The target is UPF0311 protein KA514_01465, from Cytophagaceae.

Target sequence: MELKLFIEAEIILGEVHDLGNRRIVRVMGGKFWSAELNGTILEGGGDWQNILSDGVVEIDTRYTLKTDDGALIYLTNQGLRDGGYMRTFSRFESNDARYAWVNKRLFVSDGAKVDGVVKHKFYEVK

Starting nanobody, numbered sequentially along the chain: QVQLVESGGGLVQPRGSLRLSCAASGFTDSNGFDSWYRQAPGKEREMVSTIFYSTGFTNYSDSVKGRFTISRDNAKNTVYLHMNSLKPEDTAVYYCNAAGGSRNPWGQGTQVTVSS

The predicted pose of the binder on its target:
């Protein structure tokens, strides 16, 4: 089993609705890129975080990617953040023939959060 | 196709101010946004601020929050970075970049130098 880099992303976060253990963070947008695939992250997504008693954040993020060539790819991204440690398992979905192969693959990510920006590298699990 | 031109850099004393401009030509996507980045010698390029076209939402890095303000003049398709209370560590080449189109190459940027 090997990891192959799929895309990198920068996600810009917005308003936070803090209910204590539940924290909902709006996704305002962003960009994603690779050598062959580039585009923007659409507004309307969010992260429905659950804050554990030891400070670990359970991540539950959803947003839509729009490729430069006009396709839509939906992302779900679930995992853990603990300080500088951020790791998720990811699913991508698309009905566009150019990208429908993602429906049949599993992904993981390596992430970091700096100043209201989340950076991710998404890897296909080969 | 969107083309972006940065301007407004220069030499300034500490605690001084500058306004950078990023003028766009061509069609802009309503889902788009502009970001200012900067790169100091020997450092990686970092995002400074972003403004979203449709919502007007803005974001700032912690290092500039409270000192820099990003704004957009929709009539001129121009994004401004108002930099106040400048410090020597703000010395860098500043770049603007738009999302919402094909991968955009980085331009030459505009140099900001804050005297030490």

All structures and outcomes here are computed predictions, not measurements.

## Design 1: Asn104

With asparagine 104 changed to tyrosine, predicted binding is weaker than in the starting nanobody, our first incumbent. This CDR3 asparagine has no steady contact to lose, yet the variant cannot be placed reliably on the target. The contacts do not explain why.

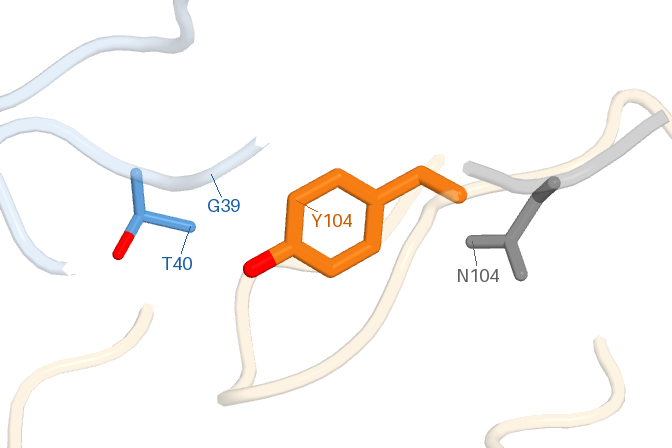
Asparagine 104 to tyrosine near target Gly39 and Thr40, with the old side chain gray, the new one orange and target residues blue. Each close-up shows one of several predicted models, with close polar atoms joined by dashes; some don't hold up in repeat predictions, and the text doesn't count them.

## Design 2: Phe33 and Phe57

Phenylalanine 33 to tyrosine and phenylalanine 57 to tryptophan together worsen predicted binding. Phe33 in CDR1 rests on target Gly30, and Phe57 in CDR2 on target Gly14 and Met28. With both side chains enlarged, the binding mode becomes uncertain, and either could be responsible.

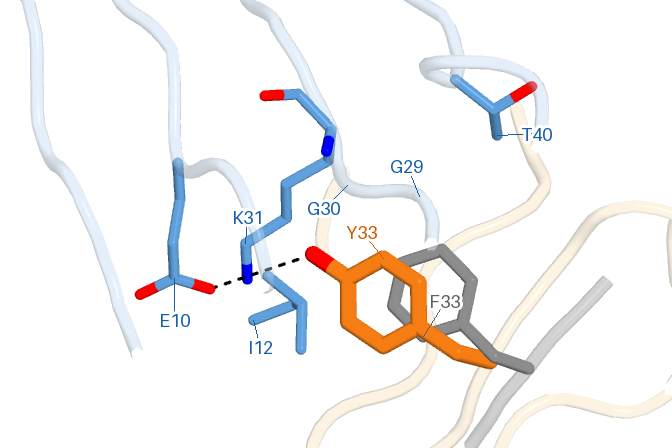
Phenylalanine 33 to tyrosine, with target Ile12, Gly30 and Lys31.

## Design 3: Phe57

For the phenylalanine 57 to alanine variant, the modelled interface binds worse. No dependable complex emerges. A glycine such as target Gly14 leaves backbone exposed for a flat ring to lie on, and alanine is probably too small to cover it and Met28.

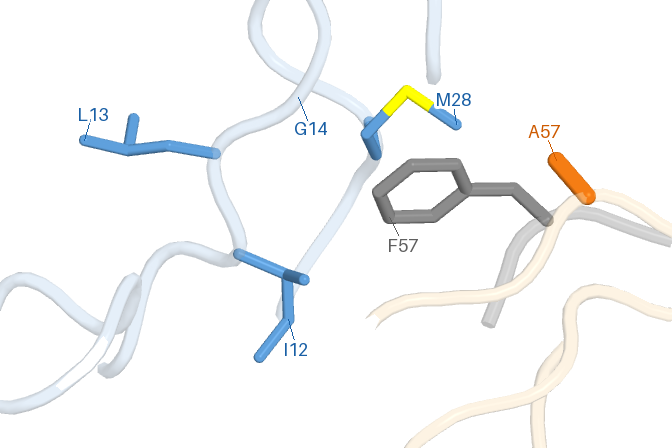
Phenylalanine 57 to alanine, with target Gly14 and Met28.

## Design 4: Phe52 and Ser102

Carrying phenylalanine 52 to tyrosine and serine 102 to leucine, the binder is predicted to be impaired. Phe52 in CDR2 lies against target Ile12, Met28 and Gly29, while Ser102 in CDR3 grazes target Asp68. A hydroxyl in a greasy patch or a leucine beside a carboxylate could each explain the unsettled placement.

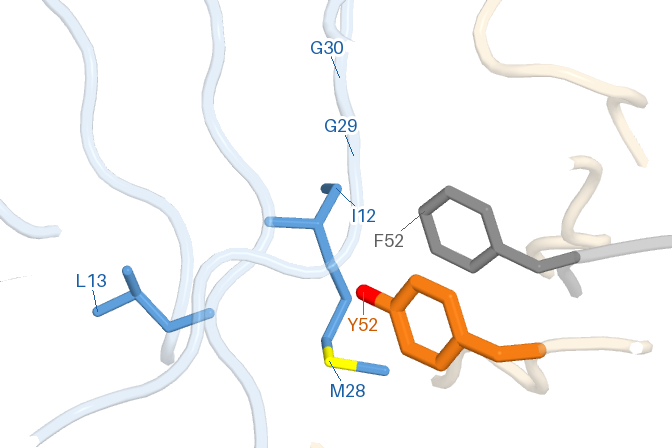
Phenylalanine 52 to tyrosine, with target Ile12, Met28 and Gly29.

## Design 5: Asn59

In the asparagine 59 to leucine variant, computed binding is weaker than in the incumbent. Asn59 in CDR2 leans on target Ile12, which looks like a natural partner for leucine. Still, no clear binding mode results, so matching hydrophobic side chains is not enough here.

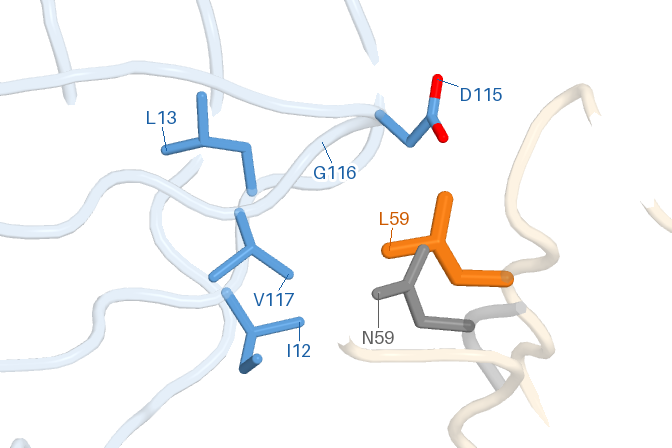
Asparagine 59 to leucine, with target Ile12, Gly116 and Val117.

## Design 6: Thr55 and Arg103

Threonine 55 to valine and arginine 103 to leucine lower predicted binding. Thr55 in CDR2 only brushes target Glu43, but Arg103 in CDR3 hydrogen-bonds to the backbone of target Ser34. Leucine's side chain cannot do that, which may contribute to the uncertain docking.

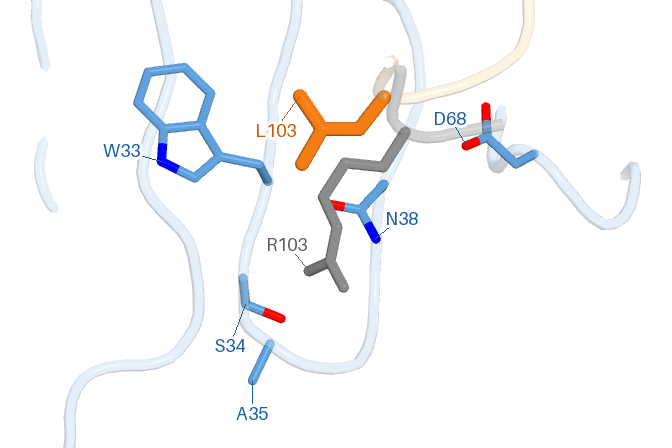
Arginine 103 to leucine, with target Ser34 and Asn38.

## Design 7: Phe52

With phenylalanine 52 changed to tryptophan, the interface is expected to bind worse. The packing on target Ile12, Met28 and Gly29 gives way to an ill-defined complex. Both enlargements of this ring have now appeared in weaker designs, suggesting little spare room.

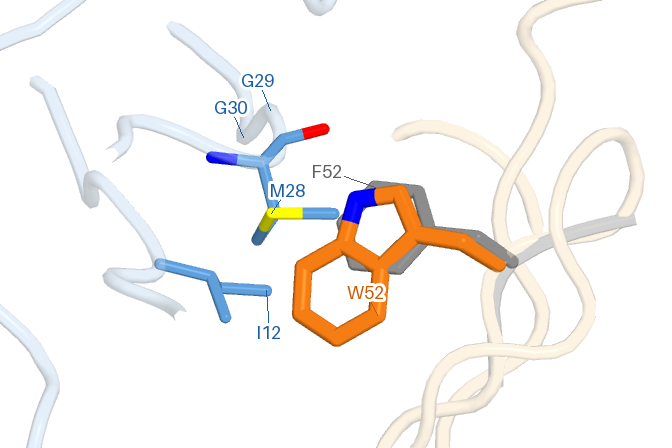
Phenylalanine 52 to tryptophan, laid onto the earlier design's pose, with target Ile12, Met28 and Gly29.

## Design 8: Thr55 and Gly101

Carrying threonine 55 to valine and glycine 101 to alanine, the binder loses ground in predicted binding. The original residues only skim target Glu43 and Asp68, respectively, yet the variant finds no convincing position. Such faint contacts offer little explanation.

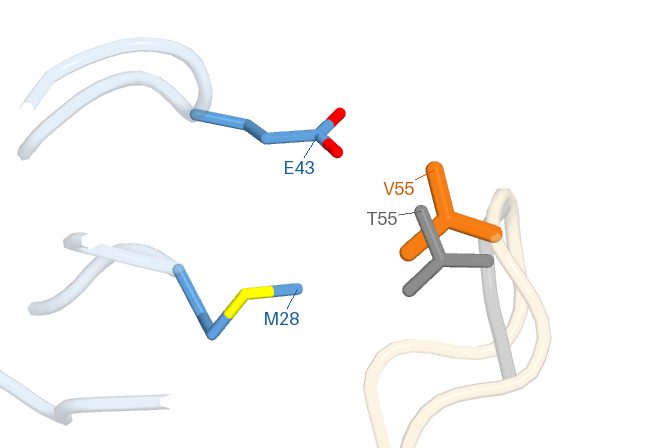
Threonine 55 to valine, with target Met28 and Glu43.

## Design 9: Phe33 and Ser102

With phenylalanine 33 to tyrosine and serine 102 to glycine, predicted binding is stronger than in the incumbent. Tyr33 keeps the ring on target Gly30, adds a hydrogen bond to that residue's backbone and reaches target Ile12, although binder Asn59 loses its packing there. Where Ser102 only grazed target Asp68, Gly102 hydrogen-bonds through its backbone to target Thr40, perhaps because glycine lets the loop come closer.

Both substitutions carry forward, and neither can take sole credit. Tyr33 also appeared in design 2, so a substitution's company matters.

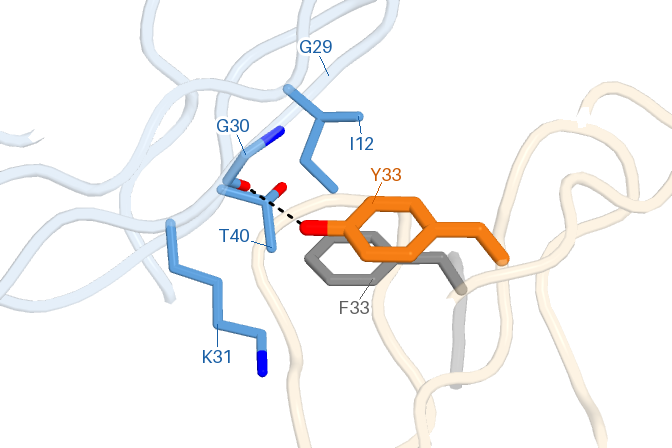
Phenylalanine 33 to tyrosine, with target Ile12, Gly30 and Lys31.

## Design 10: Thr50 and Gly102

Threonine 50 to glycine and glycine 102 to arginine sharply worsen predicted binding. The first removes a CDR2 side chain that rests on target Ile12. The second adds bulk where the binder's backbone meets target Thr40. Either could leave the complex as poorly defined as it is.

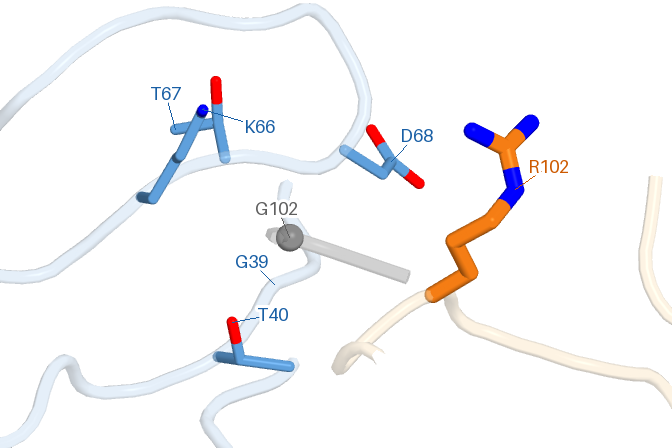
Glycine 102 to arginine, laid onto the earlier design's pose, with target Thr40, Lys66 and Asp68.

## Design 11: Tyr33

For the tyrosine 33 to arginine variant, the modelled interface binds far worse. No credible arrangement replaces the tyrosine's hold on target Ile12 and Gly30. Arginine probably covers this surface poorly, and it brings positive charge near target Lys31.

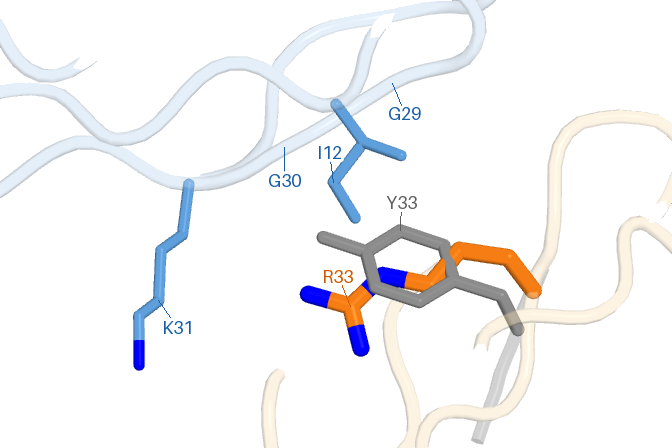
Tyrosine 33 to arginine, with target Ile12, Gly30 and Lys31.

## Design 12: Ala99

Carrying alanine 99 to glutamate, the binder is predicted to be severely impaired. Ala99 in CDR3 lightly touches target Lys31 and Thr40. You might expect a salt bridge to the lysine, but the docking becomes unreliable. Perhaps the site cannot accommodate a long, charged side chain stripped of its water.

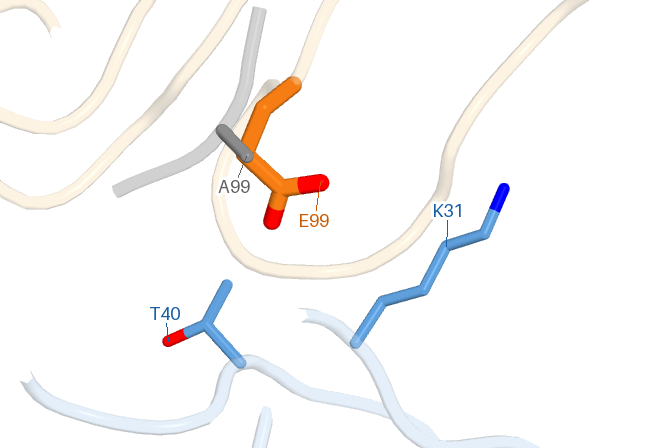
Alanine 99 to glutamate, with target Lys31 and Thr40.

## Design 13: Asn59

In the asparagine 59 to phenylalanine variant, computed binding is stronger than in the incumbent. Asn59 now only skims target Ile12 and the Asp115 to Val117 stretch, whereas Phe59 packs against Ile12, Gly116 and Val117, plausibly filling a gap.

In the binder's framework, Met47 gains packing on target Ile12 and Val117, and Ser61 hydrogen-bonds to target Asp115. Binder Tyr33 slips off Ile12. Phe59 joins the incumbent.

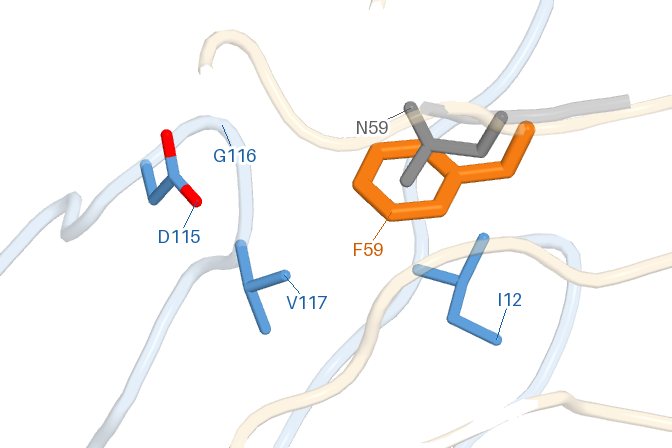
Asparagine 59 to phenylalanine, with target Ile12, Gly116 and Val117.

## Design 14: Gly101 and Asn104

Glycine 101 to tryptophan and asparagine 104 to tyrosine greatly reduce predicted binding. Gly101 makes only glancing contact with target Thr40 and Lys66, while Trp101 packs on target Asp68. However, binder Gly102 loses its bond to Thr40.

In the incumbent, Asn104 rests on target Lys31 and hydrogen-bonds to the backbone of target Gly39, and Tyr104 keeps neither contact. The added bulk seems to disrupt a close polar fit along CDR3.

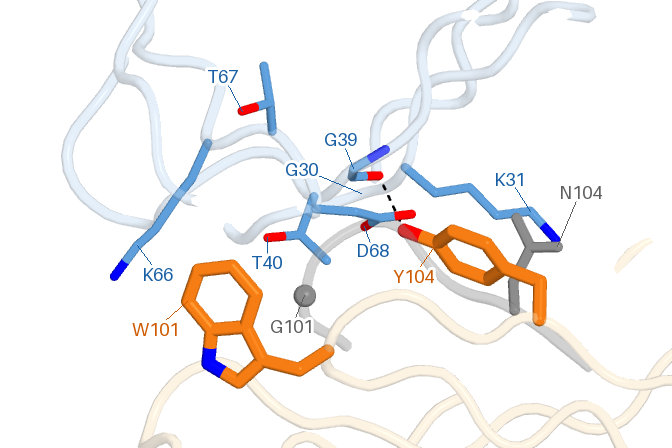
Glycine 101 to tryptophan and asparagine 104 to tyrosine, with the old binder laid onto the new pose, near target Lys31, Gly39, Thr40 and Asp68.

## Design 15: Thr50 and Phe59

With threonine 50 to leucine and phenylalanine 59 to leucine, the interface is predicted to bind better. Leu50 keeps threonine's contact with target Ile12 and offers it more nonpolar surface. Leu59 retains only target Gly116. Binder Tyr33 returns to Ile12 but gives up its hydrogen bond to target Gly30, and binder Met47 leaves Ile12. Binder Glu46 no longer sits near target Asp115, possibly easing repulsion.

Both leucines carry forward. Leu59 alone weakened the starting nanobody's predicted binding, so its value probably depends on its neighbours.

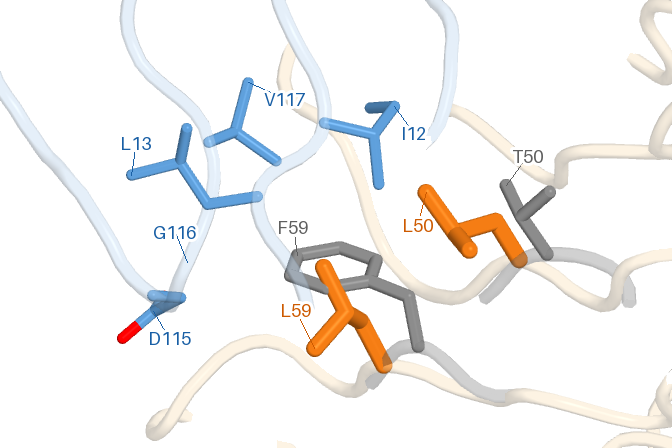
Threonine 50 to leucine and phenylalanine 59 to leucine, with target Ile12, Gly116 and Val117.

## Design 16: Phe57 and Asn104

Carrying phenylalanine 57 to tryptophan and asparagine 104 to tyrosine, the binder falls below the incumbent in predicted binding. Trp57 keeps target Gly14 and Met28 and adds Ile12. The nanobody shifts, and its Arg103 settles on target Asn38. Tyr104 again forfeits target Lys31 and Gly39, and the new packing apparently does not compensate.

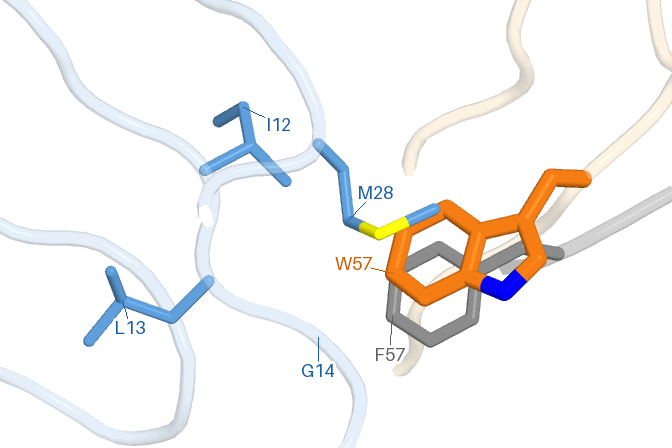
Phenylalanine 57 to tryptophan, with target Ile12, Gly14 and Met28.

## Design 17: Tyr33 and Arg103

With tyrosine 33 to lysine and arginine 103 to glycine, computed binding is far weaker than in the incumbent. The complex has no clear geometry. Arg103 only brushes target Thr40 and Asp68, whereas Tyr33 covers target Ile12, Gly30 and Lys31. Together with design 11, this points to the lost ring and added charge at 33, although the pair is not separated.

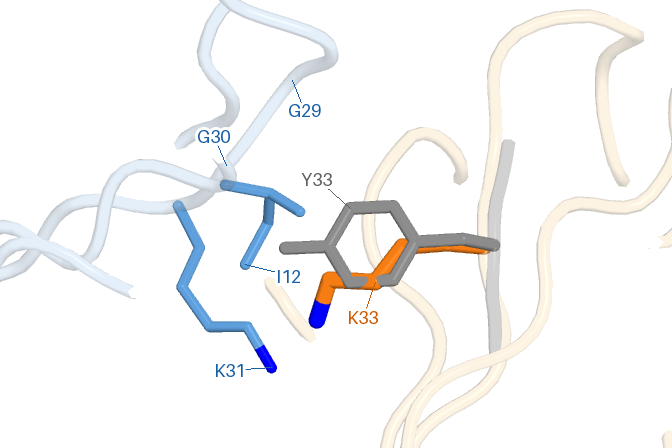
Tyrosine 33 to lysine, laid onto the earlier design's pose, with target Ile12, Gly30 and Lys31.

## Design 18: Ala99 and Asn104

Alanine 99 to valine and asparagine 104 to tyrosine worsen predicted binding. Val99 packs on target Lys31, which alanine only grazed. But Tyr104 drops the contacts with target Lys31 and Gly39, and binder Tyr33 leaves target Ile12. Valine's own effect remains unknown.

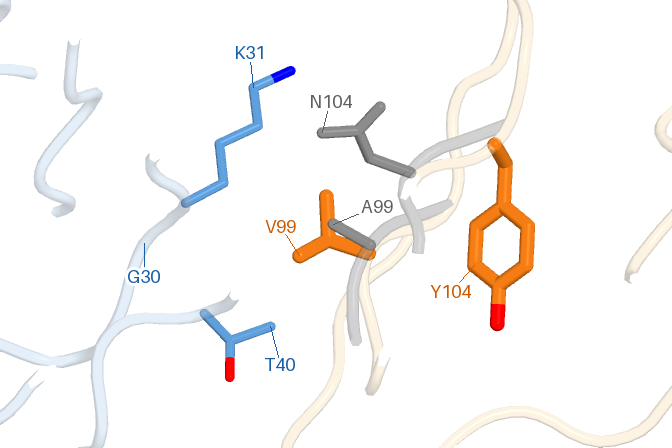
Alanine 99 to valine and asparagine 104 to tyrosine, with the old binder laid onto the new pose, near target Lys31 and Thr40.

## What the predictions favor

Design 15 is the best overall. With Tyr33, Leu50, Leu59 and Gly102, it has a confidently modelled interface and far better predicted binding than the start.

Final sequence: QVQLVESGGGLVQPRGSLRLSCAASGFTDSNGYDSWYRQAPGKEREMVSLIFYSTGFTLYSDSVKGRFTISRDNAKNTVYLHMNSLKPEDTAVYYCNAAGGGRNPWGQGTQVTVSS

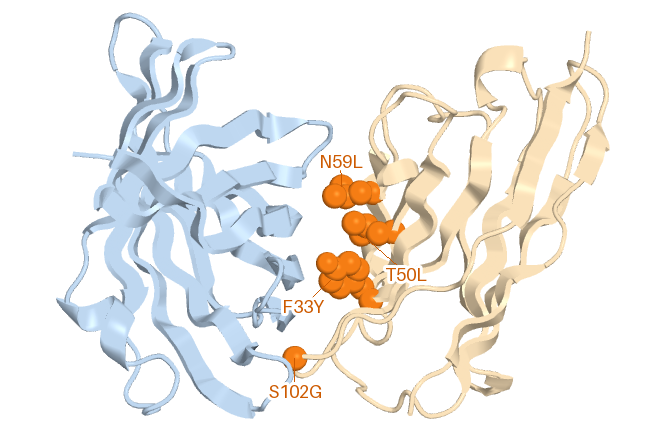
The final complex, with the target pale blue, the binder pale orange and side chains that differ from the start as orange spheres.

The predictions favor nonpolar cover for the target's strands around Ile12, Gly14, Met28 and Gly30. The binder supplies it with tyrosine at 33, leucine at 50 and phenylalanines at 52 and 57. At 59, phenylalanine, or leucine alongside Leu50, reaches target Gly116.

Around this patch they favor well-placed hydrogen bonds. Binder Tyr37 bonds to target Glu10 and Lys31, Asn97 to Lys31, and Asn104 to the Gly39 backbone. The binder's own backbone engages target Thr40 and Asp68 at Gly102, and Asp115 at Asp62, despite the like charges there.

They argue against positive charge at binder position 33, glutamate at 99, tyrosine at 104, alanine at 57 and a larger ring at 52. Tryptophan at 57 and bulk at 101 or 102 also look unfavorable, though these appear only in paired substitutions.